Mutating a minibinder against a maltose acetyltransferase domain

The target is a maltose acetyltransferase domain-containing protein from Actinomycetes.

Target sequence: MPDERTMRERMLAGDLYLADDPQIGADSRRALGLAHRINHTDPTDSATLRELFTELLGHYGDGAEIRPPFQCDYGYQTSFGARSFANFGLVVLDVATVTIGKDVQIGPGVQLLTATHPLEPGPRRDKWEAAEPITIATTSGWVAGSSSAPA

Starting binder sequence: MTLDEALRYAEERGANYALVLKKADDDWQLVAISRSPLYLNDAPVVRRGEPPEVAEDGYVIVDLRRR

Modelled complex:
């Protein structure tokens, strides 16, 4: 009956978690370090930027491009699909998953924020947090799986 | 920028769909564009020229293909 999951496992499952957990803190510091390296890399060094984004993000698709500066909470919960593009200043707070599909062009200064506010007074007095996933994707006919009547 | 300015920007880049975020009545942000149908979670889809119906978080997808 007791939940035996770590705070990281709880966060990754989309459940309530305590953000001041040491493992989550280490994950955040890893992401900050990689983002710092990205943001201090010659912006014309496409090969180095691709290596760094591939290391930072959970998925960085073929032909994807993110123009620095870039910031995120963890990186590993963010997927950035093939041939997608993000202009300057993308911020991704990927406490829950953030998925950018294929062939999406994101404008400058966009913030994708999964964790914005405490859910309820009780859990937040103990610093419990939760978040909802964000998906931005193209639909190449697959959404036909919606209800019998189109939306 | 105004909604009309955001949508014109998207049209100039050949987009068929624009994801926009309403920050305030006169302040919109062009978040993403695409040639293919685009979605964000449960964000509503409206046509260009219709009064925008936005989700609680301020997002709306605008279909730019029609006059």
């Amino acid at each position: 009956m007791p939940d035996e999951r770590t705070m990281r496992e709880r966060m990754l499952a989309g459940d309530l978690y305590l953000a001041d957990d040491p493992q989550i803190g280490a994950d955040s510091r890893r992401a900050l370090g990689l983002a710092h390296r990205i943001n201090h890399t010659d912006p014309t060094d496409s090969a180095t930027l691709r290596e760094l984004f591939t290391e930072l993000l959970g998925h960085y698709g073929d032909g994807a491009e993110i123009r620095p500066p870039f910031q995120c909470d963890y990186g590993y919960q963010t997927s950035f699909g093939a041939r997608s593009f993000a202009n300057f200043g993308l911020v991704v707070l990927d406490v829950a998953t953030v998925t950018i599909g294929k062939d999406v062009q994101i404008g400058p200064g966009v913030q994708l924020l999964t964790a914005t506010h405490p859910l309820e007074p009780g859990p937040r007095r103990d610093k419990w947090e939760a978040a909802e996933p964000i998906t931005i994707a193209t639909t190449s006919g697959w959404v036909a799986g919606s209800s019998s009547a189109p939306a | 920028m105004t909604l009309d300015e955001a949508l014109r920007y998207a049209e100039e880049r050949g987009a068929n769909y624009a994801l926009v975020l309403k920050k305030a009545d006169d302040d919109w942000q062009l978040v993403a564009i695409s040639r293919s149908p685009l979605y964000l979670n449960d964000a509503p889809v409206v046509r260009r020229g219709e009064p925008p119906e936005v989700a609680e978080d301020g997002y709306v997808i605008v279909d730019l293909r029609r006059r």

Every structure and binding outcome here is computed, and none has been measured.

What happens when the starting binder receives D4E and L40G? Prediction: the calculation has no real preference. Position 4, in the first helix, makes no lasting contact as either residue. Leu40, in the third strand, rests against the target's Ile136, while glycine loses that contact, and the binder sits differently. The starting design remains the parent sequence, the one each trial is built on and compared with.

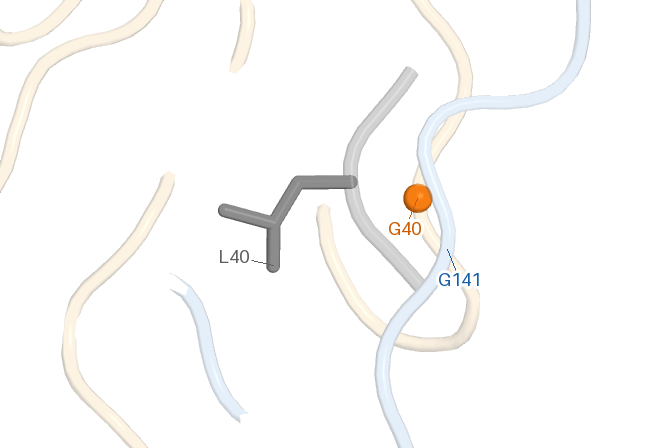
L40G near target Gly141, with the old binder laid onto the new pose; old side chains are gray, new ones orange and target residues blue. Only one of the repeated predictions is pictured each time, with dashes for its possible hydrogen bonds; a bond that most other predictions lack is treated as absent in the text.

How does Y59W, in the binder's fifth strand, fare? Prediction: it is expected to hurt. Tyr59 grazes the target's Gln111 and Leu112. The larger tryptophan only brushes target Thr135, with the binder in another orientation, so its extra surface appears to go unused. The mutation is dropped.

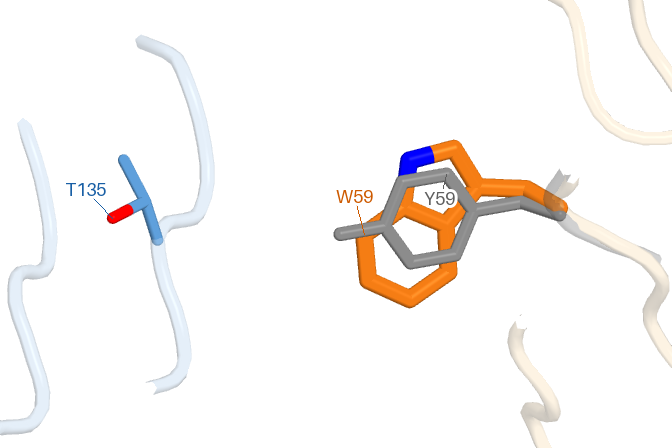
Y59W and target Thr135, with the old binder laid onto the new pose.

What about Q29W together with P37N? Prediction: the pair is strongly disfavored by the calculation. In the parent sequence, second-strand Gln29 hydrogen-bonds to the backbone of target Pro108 and Gly109, while Pro37, in a loop, lies against target Thr139 and shares a backbone hydrogen bond with it. The variant cannot be placed reliably. Added bulk or lost loop rigidity could be responsible, and neither mutation is kept.

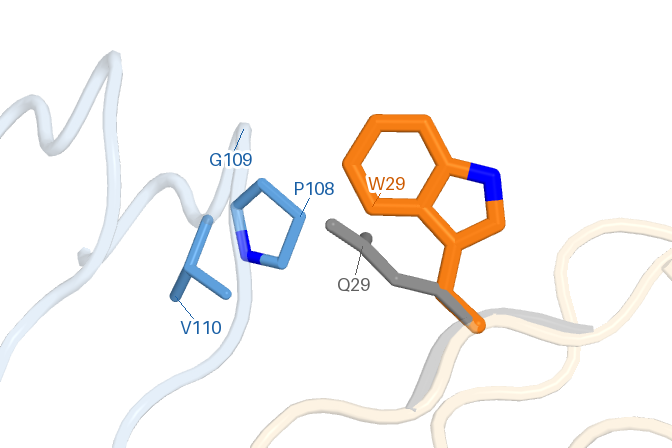
Q29W laid onto the earlier pose, beside target Pro108, Gly109 and Val110.

What does L40A do? Prediction: the variant is predicted to bind better. Where leucine presses against the target's Ile136, alanine only skims Thr135 and Ile136. Less contact does not by itself explain a gain, but a small side chain may let the neighboring backbones settle together more easily, without the floppiness of glycine. L40A enters the parent sequence.

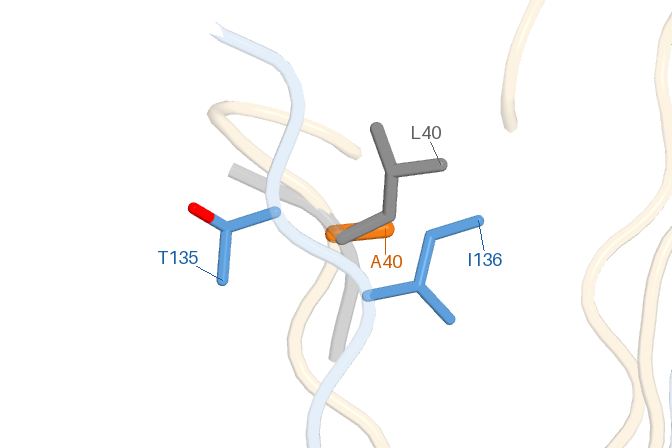
L40A beside target Thr135 and Ile136.

Next, how do L30F and A40V perform together? Prediction: they are computed to be unfavorable. Second-strand Leu30 lightly touches the target's Gly107 and Val110, whereas Phe30 meets Leu113, and Val40 restores close contact with Ile136. However, the binder shifts, its Val31 leaving target Val110 and its Tyr39 leaving target Thr138. The new contacts seem not to repay those losses, and the parent sequence stands.

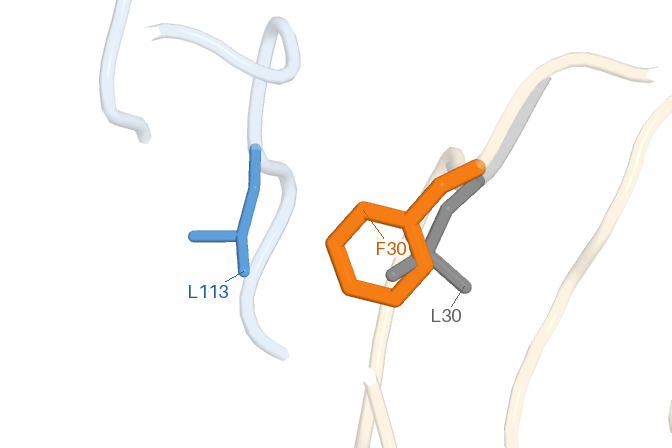
L30F and target Leu113, with the old binder laid onto the new pose.

What comes of S36L, in a binder loop? Prediction: binding is expected to worsen. Ser36 sits at the fringe of the target's Thr138, Thr139 and Ser140. Leucine instead lies against target Pro108 in a rearranged complex, which suggests that a larger, greasy side chain suits this polar patch poorly. Serine stays.

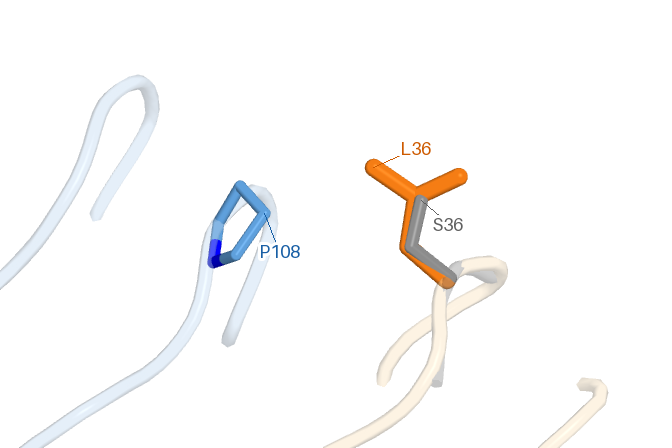
S36L and target Pro108, with the old binder laid onto the new pose.

How does the binder respond to A40S with Y59I? Prediction: it is predicted to bind much worse. The binding mode changes, taking position 40 from the target's Thr135 and Ile136 to a faint contact with Ser140 and Trp142. Ile59 loses tyrosine's light touch on target Gln111. Either the new hydroxyl or the missing ring may be at fault, and both mutations are discarded.

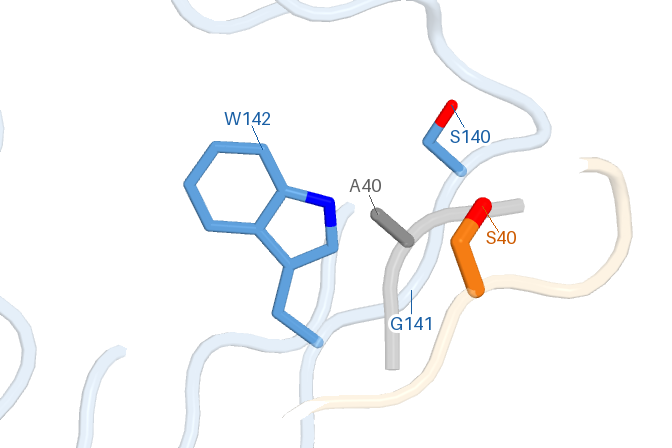
A40S near target Ser140, Gly141 and Trp142, with the old binder laid onto the new pose.

What if L30F is paired with V60L? Prediction: this combination is favored by the calculation. Phe30 now lies against the target's Gly107, which leucine only grazes, and glycine's lack of a side chain plausibly leaves room for a flat ring. Position 60, in the fifth strand, has no persistent target contact before or after, but could act through the binder's fold, so the credit cannot be divided. Both mutations join the parent sequence.

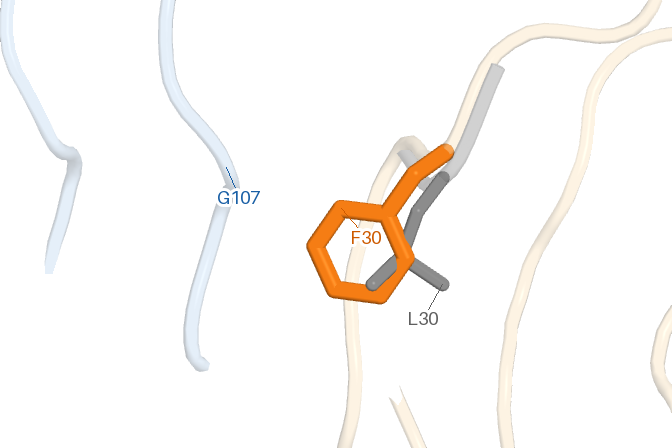
L30F beside target Gly107.

What follows from F30N? Prediction: the mutation is expected to hurt. The small, polar asparagine gives up the contact with target Gly107 and just reaches Val110. Elsewhere, binder Pro37 closes onto target Thr139, but binder Tyr39 no longer rests on target Ala137. Covering Gly107 appears to matter, and Phe30 is retained.

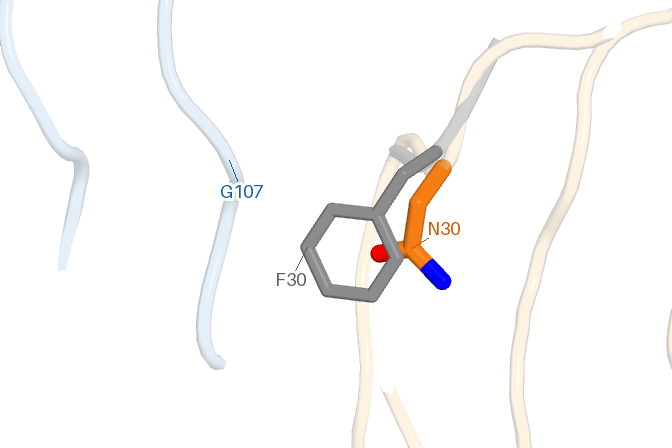
F30N beside target Gly107.

What is the effect of A32T, in the second strand? Prediction: it is computed to be highly unfavorable. Ala32 nestles against the target's Ile106, between binder Val31 and Ile33, whose backbones hydrogen-bond to target Gly107 and Gln105. With threonine, no dependable complex emerges. A branched, polar side chain probably does not fit where the strands run so close, so alanine stays.

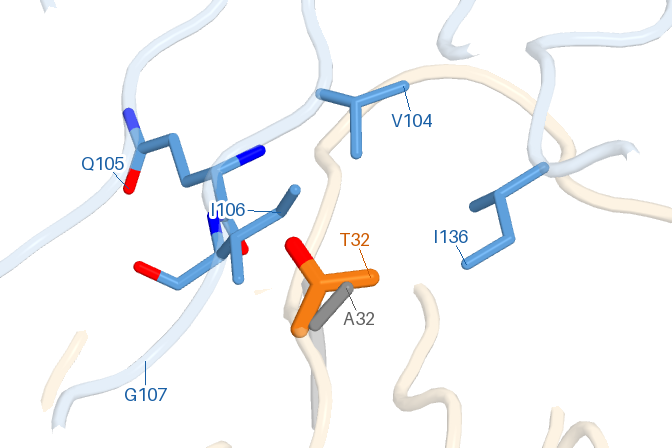
A32T laid onto the earlier pose, among target Val104, Gln105, Ile106, Gly107 and Ile136.

Does A24S, in the first strand, change anything? Prediction: the expected binding is about the same. Neither alanine nor serine keeps in touch with the target, so the added hydroxyl has no evident partner there. The parent sequence is unchanged.

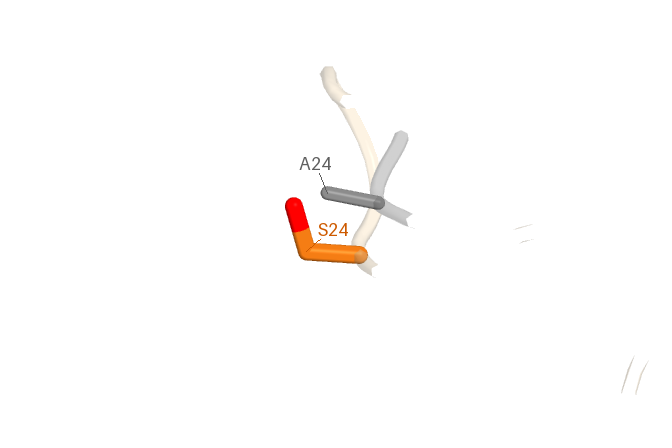
A24S, with no target residue close enough to draw.

Where do Q29M and A40I lead? Prediction: the calculation disfavors them heavily. Methionine cannot make the hydrogen bond that Gln29 donates to the target's Gly109 backbone, and isoleucine adds branched bulk where Ala40 skims target Thr135 and Ile136. The variant's placement is too uncertain to show which matters more. Neither is carried forward.

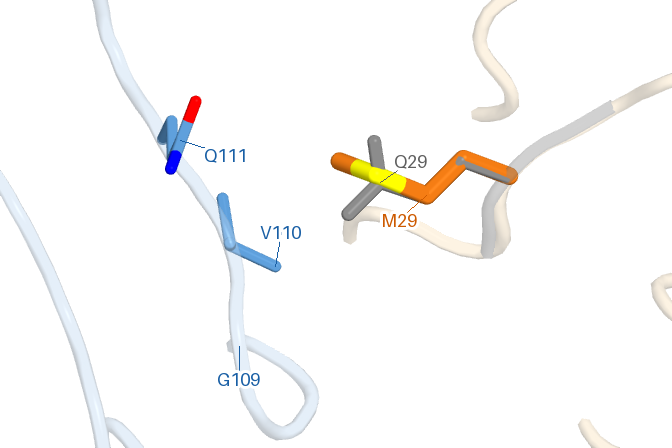
Q29M laid onto the earlier pose, beside target Gly109, Val110 and Gln111.

How about I33K with Y59F? Prediction: the variant is predicted to bind far worse, and no trustworthy arrangement is found. Second-strand Ile33 leans on the target's Gln105 and pairs with its backbone; lysine is charged, flexible and less inclined to form a strand. Phenylalanine removes the hydroxyl of Tyr59, which grazes target Leu112 and Ile134. I33K is the more drastic change, but it is not tested alone. Both are rejected.

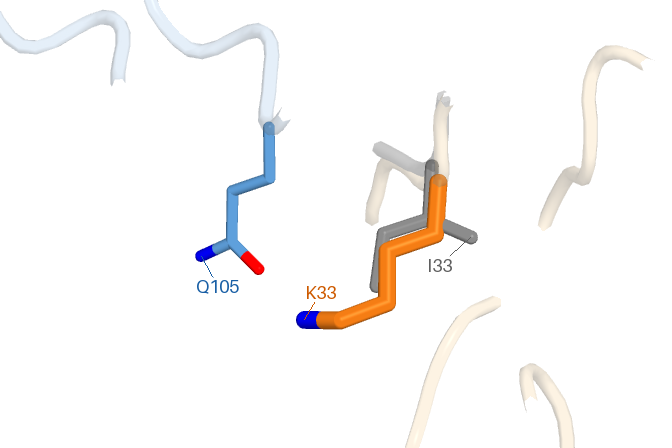
I33K laid onto the earlier pose, beside target Gln105.

What does K22R bring to the first strand? Prediction: it is computed to be roughly neutral. The positive charge is preserved, and neither side chain engages the target consistently. Binder Pro37 gains contact with target Thr139, without apparent benefit. Lys22 remains.

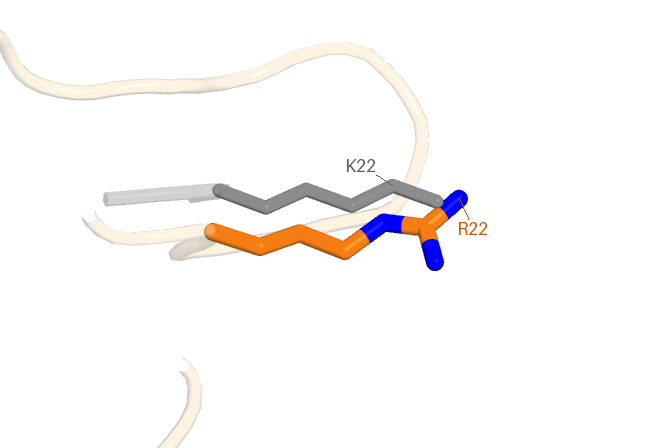
K22R, with no target residue close enough to draw.

How does F30H compare? Prediction: it is expected neither to help nor to hurt. Histidine still covers the target's Gly107, and also lies against Pro108 and hydrogen-bonds to its backbone. Binder Tyr9 reaches both of those residues, while binder Gln29 loses its hydrogen bond to target Gly109. The gains and loss may cancel, and either ring seems acceptable here. The parent sequence keeps Phe30.

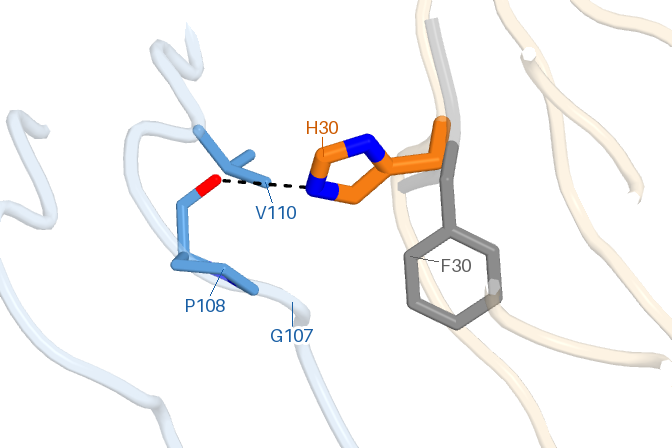
F30H beside target Gly107, Pro108 and Val110.

What happens with A32Q? Prediction: it is sharply disfavored by the calculation. Alanine's snug contact with target Ile106 gives way to a complex that cannot be modelled with confidence. Glutamine is longer than threonine and lacks its branch next to the backbone, yet fares similarly, suggesting that this spot resists extra size, polarity or both. Ala32 is kept.

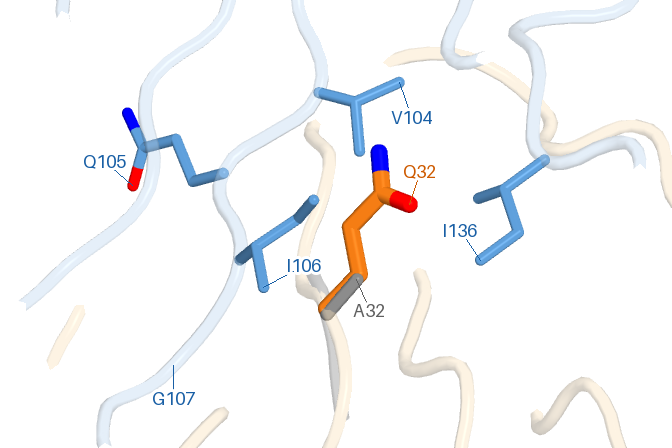
A32Q laid onto the earlier pose, among target Val104, Gln105, Ile106, Gly107 and Ile136.

What do A24S and Y59W do together? Prediction: they are expected to help. Ser24 stays clear of the target, as alanine does. While Tyr59 only brushes the target's Leu112 and Ile134, Trp59 spreads across Leu112, Ile134 and Ile136, and binder Pro37 settles against target Thr139. Since A24S alone is neutral on this parent sequence, the broad indole ring covering a hydrophobic patch is the likely cause. Y59W is unfavorable in the starting design, so its value appears to depend on the other mutations. Both are adopted.

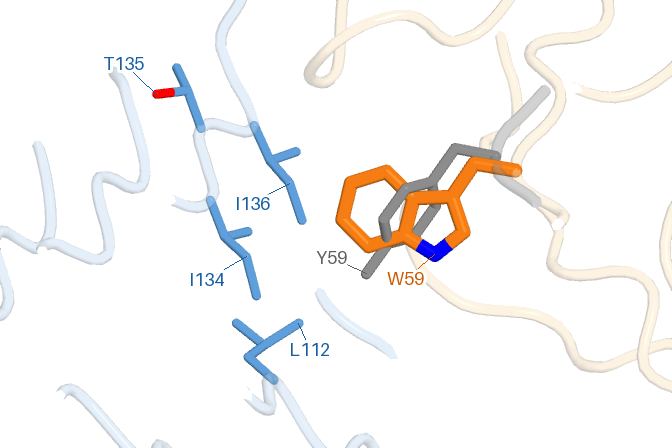
Y59W beside target Leu112, Ile134, Thr135 and Ile136.

The best design overall carries A24S, L30F, L40A, Y59W and V60L. It is predicted to bind far better than the starting design, with a confidently modelled interface.

Final binder sequence: MTLDEALRYAEERGANYALVLKKSDDDWQFVAISRSPLYANDAPVVRRGEPPEVAEDGWLIVDLRRR

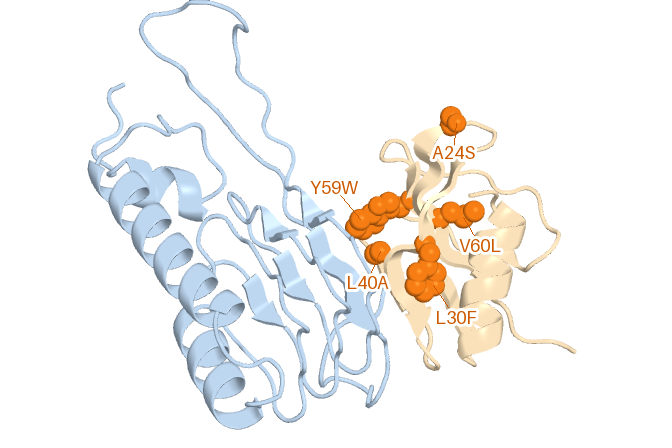
The final complex, with the target pale blue, the binder pale orange and side chains that differ from the start as orange spheres.

For this target, the predictions favor a binder that pairs its backbone with two stretches of the chain. Binder Val31 and Ile33 hydrogen-bond to target Gly107 and Gln105, while binder Pro37, Tyr39 and Asn41 do so with target Thr139, Ala137 and Thr135. Around that framework, the favored binder side chains are a ring at 30, phenylalanine or histidine, over target Gly107; alanine at 32 against target Ile106; small, polar serine at 36 beside target Thr138 and Ser140; and alanine at 40. With these in place, tryptophan at 59 covers the target's Leu112, Ile134 and Ile136, with binder Leu19 also meeting Ile136.

The calculations argue against threonine or glutamine at binder position 32, asparagine at 30 and leucine at 36. Replacing Gln29, Ile33 or Pro37, or putting valine, isoleucine or serine at 40, also calls for caution, though that evidence comes only from paired mutations. Conservative changes at 22 and 24, away from the target, make little predicted difference on their own.